Client: My target is an ABM domain-containing protein from Enterobacterales. The site spans helices and neighboring strands, and I have a 63-residue minibinder for it.

Target sequence: MSEAITIVATIIAKSGEADTVEQALRNAVRDVHGEPGCEQYTLHKDLDKPGQFVMVERWGSEAQLQQHSEAPAFLRLVEEIKDRAELQVTKLKVLAG

Starting binder: MTHEELIEIDFPDPETAELALEVLRRNPSLRNISLAAPSLFKGIMKVFIASLRKEKEREARNQ

In silico complex, binder last:
Amino acid sequence: MSEAITIVATIIAKSGEADTVEQALRNAVRDVHGEPGCEQYTLHKDLDKPGQFVMVERWGSEAQLQQHSEAPAFLRLVEEIKDRAELQVTKLKVLAG
Amino acid sequence: MTHEELIEIDFPDPETAELALEVLRRNPSLRNISLAAPSLFKGIMKVFIASLRKEKEREARNQ
């Protein structure tokens, strides 16, 4: 069984905040790729819902996901968006693919 | 396990636990993350708690 963890994070910007939220998310993409265990960290825009973004992430292990959750890039991202967006998170195991 | 029980485990200091509960009251969507991704939840809560603590310190100085 794979140790890899998939995260699907949905970020819903408040009215008027979408550009600021997108820039914070782009900065996180730049900064997170170098973290131990980061196999994917890709930012997406929802094609039907303005101001809604999705980060699709893959981490090599639960331990590496936990290190990420305490790392400066993640904490800075949360600081930048906490008053500008709502966050939803789903944590997944890969079953096939 | 209740959100209050999880908060006491992650933030055992009583002052910090009270701030955490207030953060959840102000930001109810965060409750969803506590169940789905507990490790991410703790990190997120630390940021919100720090922000709330600074807010309360500013309010105390203005009184």

Consultant: All structures and binding outcomes here are computed predictions, not measurements. Mutations are in the binder, and each variant is compared with the baseline, the best design so far.

Client: What happens with S29→H/A36→Q/V47→R?

Consultant: Predicted affinity decreases sharply, and no reliable complex emerges. V47, on binder helix 4, originally rests against target L75, V78, E79 and K82. Arginine may suit that partly hydrophobic patch badly, though the other mutations could contribute.

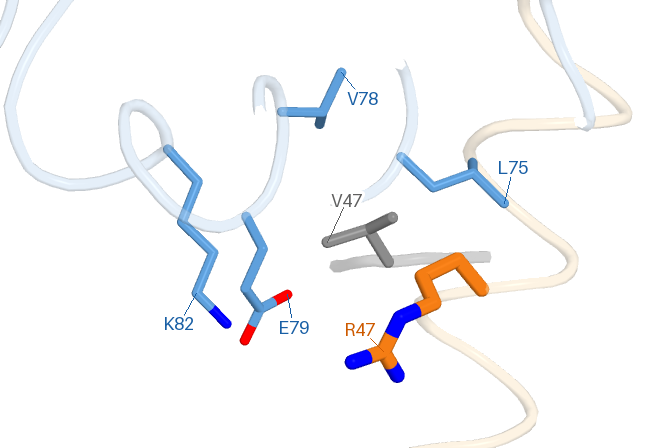
V47→R beside target L75, V78, E79 and K82, with the old side chain gray, the new orange and target residues blue. Dashes in these pictures mark polar contacts in a single prediction; the text counts only contacts that most of the models share.

Client: And A36→I/F48→Q?

Consultant: It is a much poorer predicted binder, with no dependable placement. Loop residue A36 starts out grazing target V89 and K91, while F48 lies against target V78 and K82. Glutamine may sacrifice useful nonpolar contact.

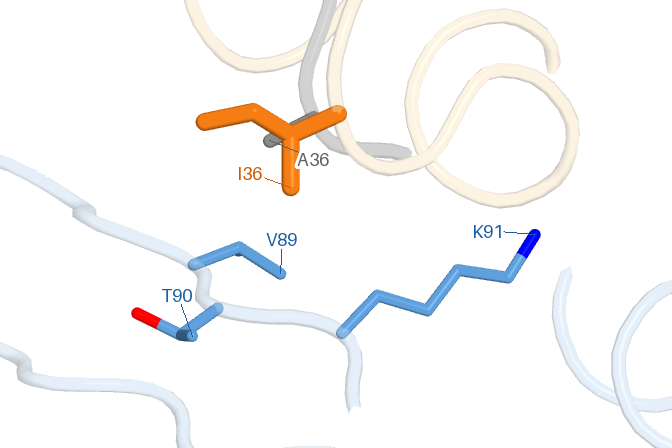
A36→I near target V89, T90 and K91.

Client: What about L40→A/S51→Q?

Consultant: The predicted effect is strongly negative, and the binding mode becomes uncertain. On helix 4, L40 nestles among target I7, L65, S69 and F74, and S51 hydrogen-bonds to target K82. Alanine probably leaves leucine's pocket underfilled.

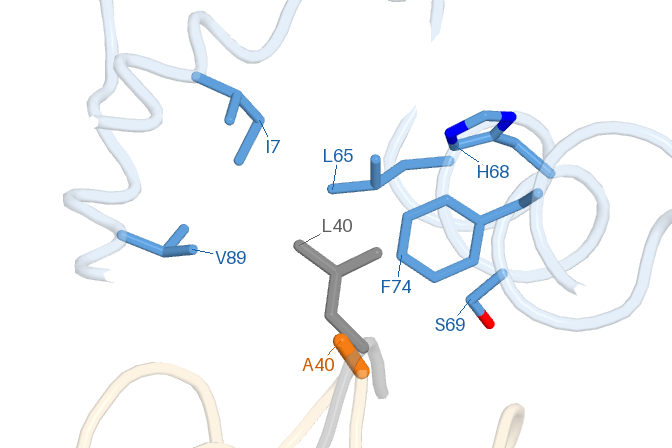
L40→A among target I7, L65, S69 and F74.

Client: How does A36→Q/L40→S fare?

Consultant: Predicted affinity decreases greatly, again without a trustworthy complex. Small, polar serine seems a poor substitute in that largely hydrophobic pocket, although the loop changes too.

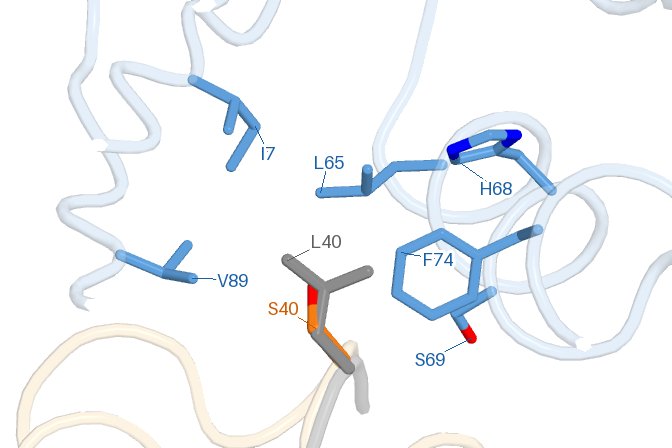
L40→S among target I7, L65, S69 and F74.

Client: And M1→Q/L35→P/S39→P?

Consultant: This is a much better predicted binder and becomes the baseline. Positions 1 and 35 make no lasting target contact before or after. P39, like serine, touches target Q66 and hydrogen-bonds through its backbone to target S69.

Elsewhere, binder N32 and S34 gain backbone hydrogen bonds to the backbone of target V89, N32 meets target Q88, and I33 leaves target L87. Proline restricts the backbone, so the new ones may shape the loop for pairing with the target strand, but no mutation is isolated.

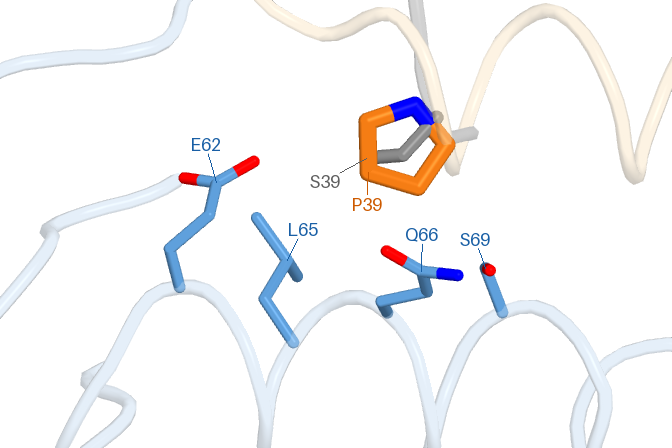
S39→P near target E62, L65, Q66 and S69.

Client: From that baseline, what does L40→F/G43→L do?

Consultant: Predicted affinity decreases steeply. F40 adds target H68 and V89 to leucine's partners, and L43 presses on target F74 and L75, which glycine only brushes. However, P39 loses its hydrogen bond to target S69, and V47 loses target L75. The added bulk may displace helix 4.

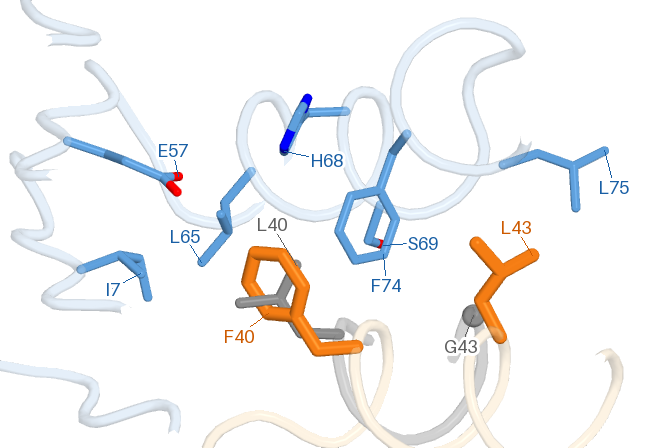
L40→F/G43→L beside target I7, L65, H68, F74 and L75.

Client: What about S29→A/F48→I?

Consultant: The predicted effect is negative. Position 29, on helix 3, still meets target E86, and position 48 still meets target K82. The contacts don't explain the decline.

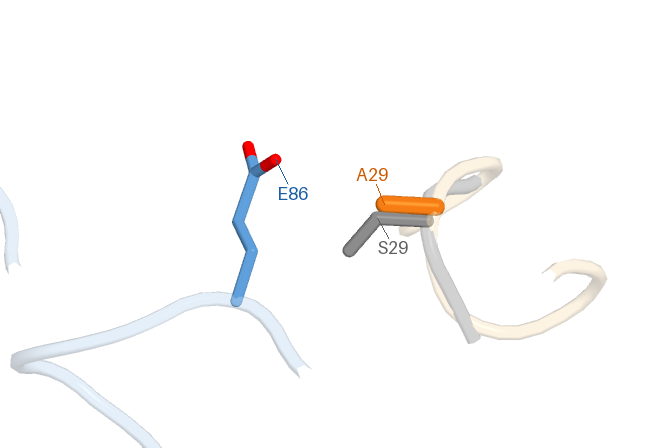
S29→A beside target E86.

Client: And S29→G/N32→F?

Consultant: That makes a far poorer predicted binder. F32 keeps asparagine's contact with target Q88 and backbone bond to target V89, but G29 only skims target E86 and L87. Glycine may cost both packing and helix stability.

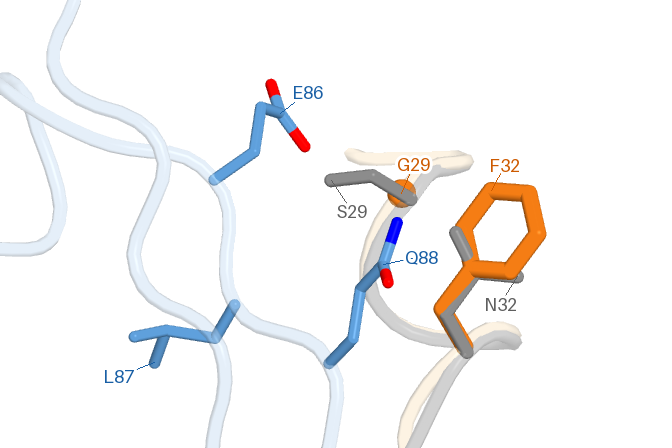
S29→G/N32→F near target E86, L87 and Q88.

Client: How about I33→M/F48→R?

Consultant: Predicted affinity decreases markedly, with no convincing bound arrangement. In the baseline, I33 sits against target V89 and F48 against target K82. Arginine could repel that lysine, while flexible methionine might loosen the loop.

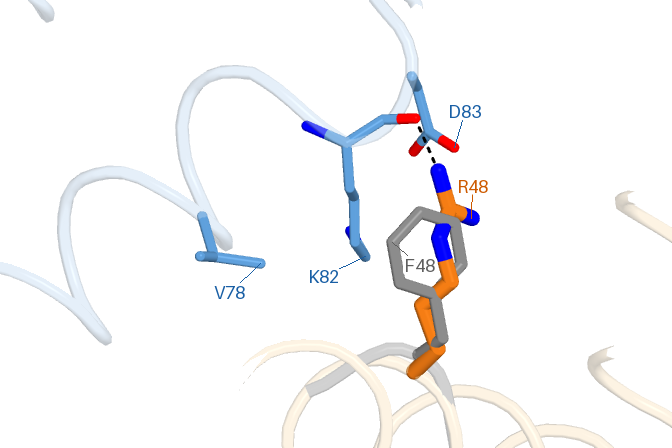
F48→R near target V78, K82 and D83.

Client: What does S34→I/A36→E/F48→D give?

Consultant: A strongly negative predicted effect, and no reliable placement. Baseline S34 and A36 bond to target V89 and K91, respectively, through their backbones, which new side chains could distort. Short, charged aspartate also lacks phenylalanine's surface for covering target K82.

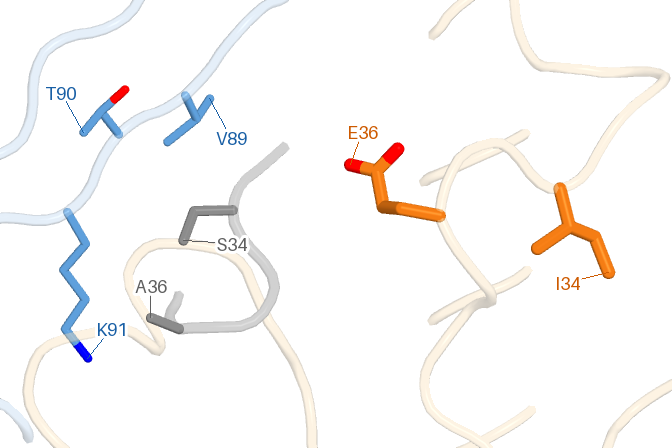
S34→I/A36→E laid onto the baseline's pose, near target V89, T90 and K91.

Client: And S29→N/A36→Q/L40→Y?

Consultant: It is a poorer predicted binder. N29 retains target E86. Y40 keeps leucine's partners, reaches target V89 and hydrogen-bonds to target E57 and H68. The backbone bond to target K91 passes from position 36 to A37, which stops packing against that lysine. The new bonds may not repay burying a hydroxyl and rearranging the loop.

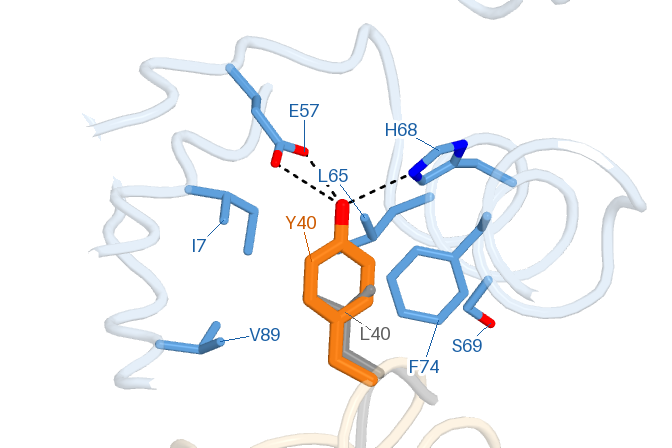
L40→Y among target E57, H68, F74 and V89.

Client: What happens with A36→D/S51→D?

Consultant: Predicted affinity decreases. D36 keeps the backbone bond to target K91. D51 replaces serine's hydrogen bond with a salt bridge to target K82, but lies near target D83, whose like charge may offset the attraction.

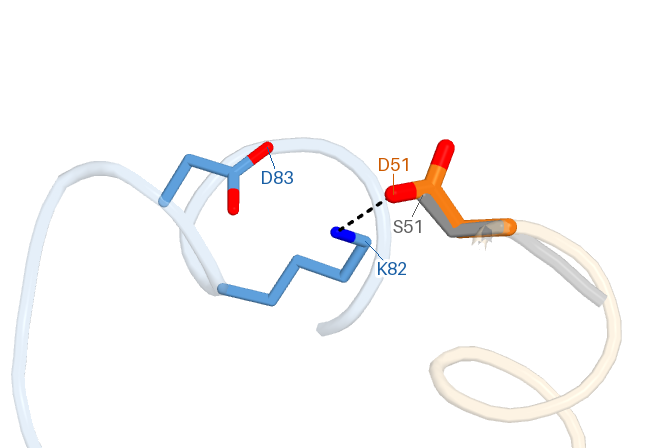
S51→D beside target K82 and D83.

Client: And A36→D/S51→E?

Consultant: Here the predicted effect is strongly negative. D36 again keeps its bond, while E51 touches target K82 without a hydrogen bond or salt bridge. Only position 51 differs from the previous variant, suggesting that longer glutamate positions its charge less well.

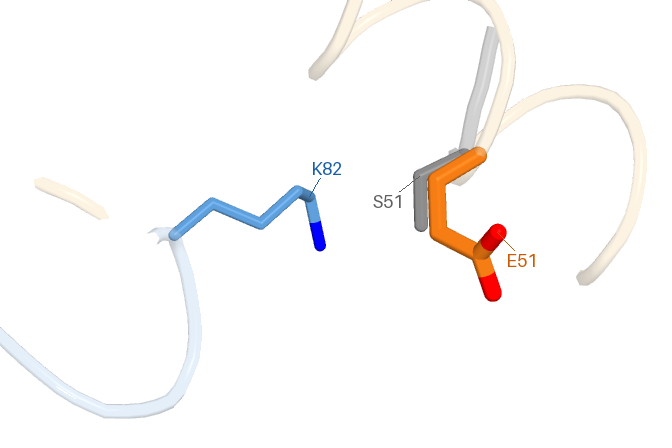
S51→E beside target K82.

Client: What about A36→L/L40→M/F48→M?

Consultant: The result is a much poorer predicted binder. L36 preserves the bond to target K91, but M40 loses target I7 and L65 while gaining V89, and M48 lets go of target K82. Hydrogen bonds to target S69 and K82 vanish, as does V47's contact with target L75. Helix 4 appears less well seated.

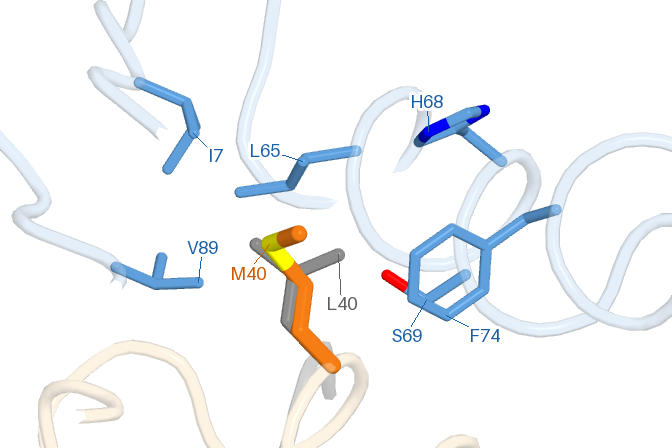
L40→M among target I7, L65, F74 and V89.

Client: And I33→W/I44→Q/F48→G?

Consultant: Predicted affinity decreases sharply, leaving no credible complex. I44, on helix 4, normally covers target F74, V78 and L87, a hydrophobic surface that probably disfavors glutamine. Losing F48's ring or crowding target V89 with tryptophan could also matter.

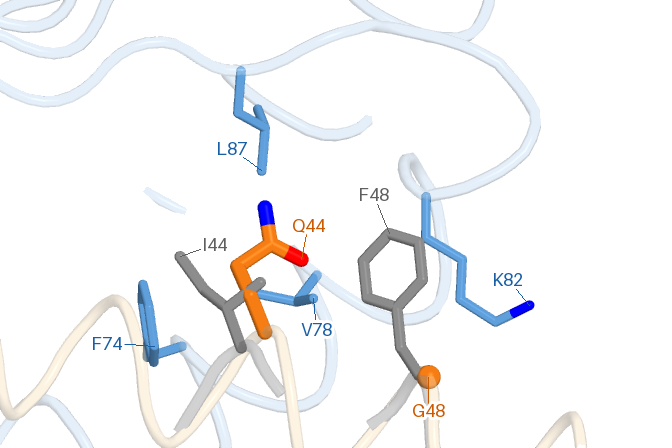
I44→Q/F48→G laid onto the baseline's pose, near target F74, V78, K82 and L87.

Client: How does D10→N/P38→A fare?

Consultant: Predicted affinity increases, so both mutations join the baseline. Position 10, on helix 1, has no persistent target contact either way. A38 gives up proline's glancing touch on target K91, while A36 now packs against that lysine. Removing proline may let the loop settle, though the charge change could also contribute.

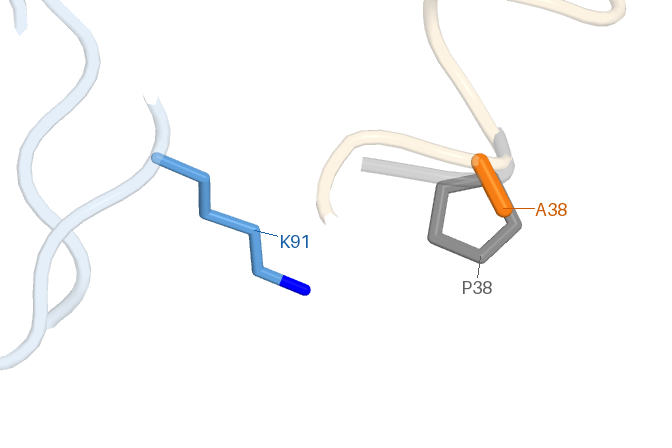
P38→A near target K91.

Client: What about P39→F/L40→F?

Consultant: The predicted effect is negative. F39 keeps target Q66 and reaches target E62, but loses the backbone bond to target S69. F40 again adds target H68 and V89. Both F40 variants lose that bond, hinting that the ring shifts the helix, though neither isolates it.

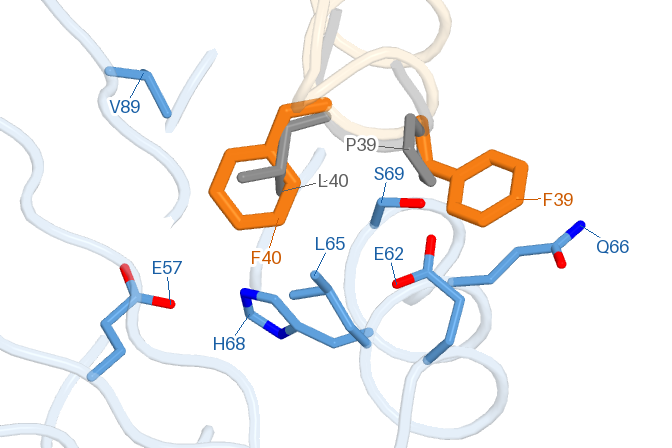
P39→F/L40→F near target E62, Q66, H68, S69 and V89.

Client: And N32→V/I33→L/G43→H?

Consultant: It is a far poorer predicted binder and cannot be placed with confidence. Baseline N32 and I33 lie along target Q88 and V89, while G43 grazes target S69, F74 and L75. Histidine may crowd that gap, but the other mutations could disturb strand pairing.

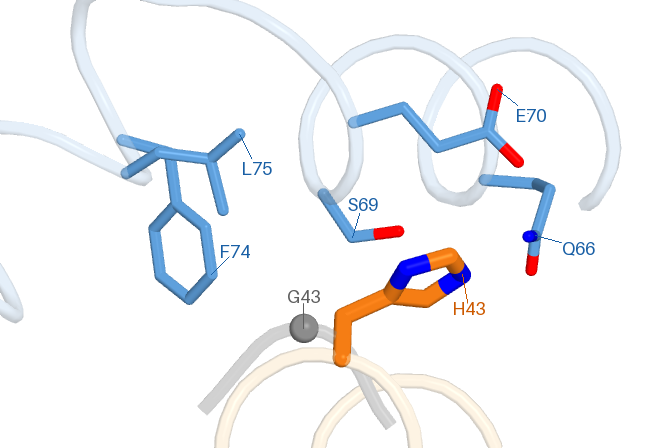
G43→H near target S69, F74 and L75.

Client: Which design comes out best?

Consultant: The one carrying M1→Q/D10→N/L35→P/P38→A/S39→P. It is a much better predicted binder than the start, with a confidently modelled interface.

Final binder: QTHEELIEINFPDPETAELALEVLRRNPSLRNISPAAAPLFKGIMKVFIASLRKEKEREARNQ

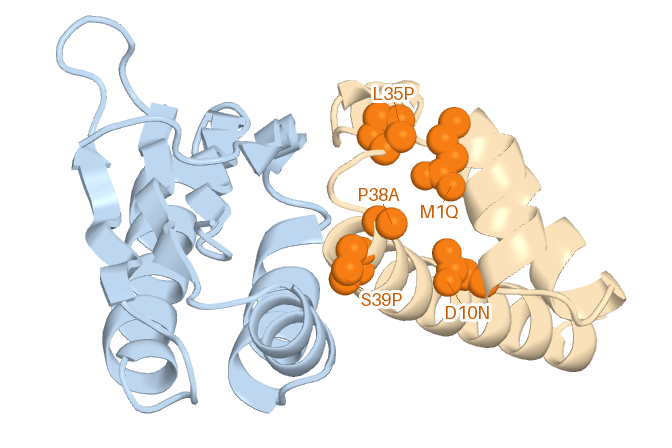
The final complex, with the target pale blue, the binder pale orange and side chains differing from the start as orange spheres.

Client: So what does this target want?

Consultant: The predictions favor a backbone paired with the target strand, alongside a snug hydrophobic helix. Binder N32 and S34 bond to target V89, A36 to target K91, and P39 to target S69. Prolines at 35 and 39, with alanine at 38, may support that shape.

On helix 4, they favor leucine at 40 for the pocket around target I7, L65 and F74, branched nonpolar I44 and V47 against target V78, and aromatic F48 and small, polar S51 at target K82. Because the mutations come in groups, individual preferences are inferences. Still, the predictions argue against shrinking or enlarging L40, adding bulk at G43, making positions 44, 47 or 48 polar, or placing an acid at 51, even when new contacts appear.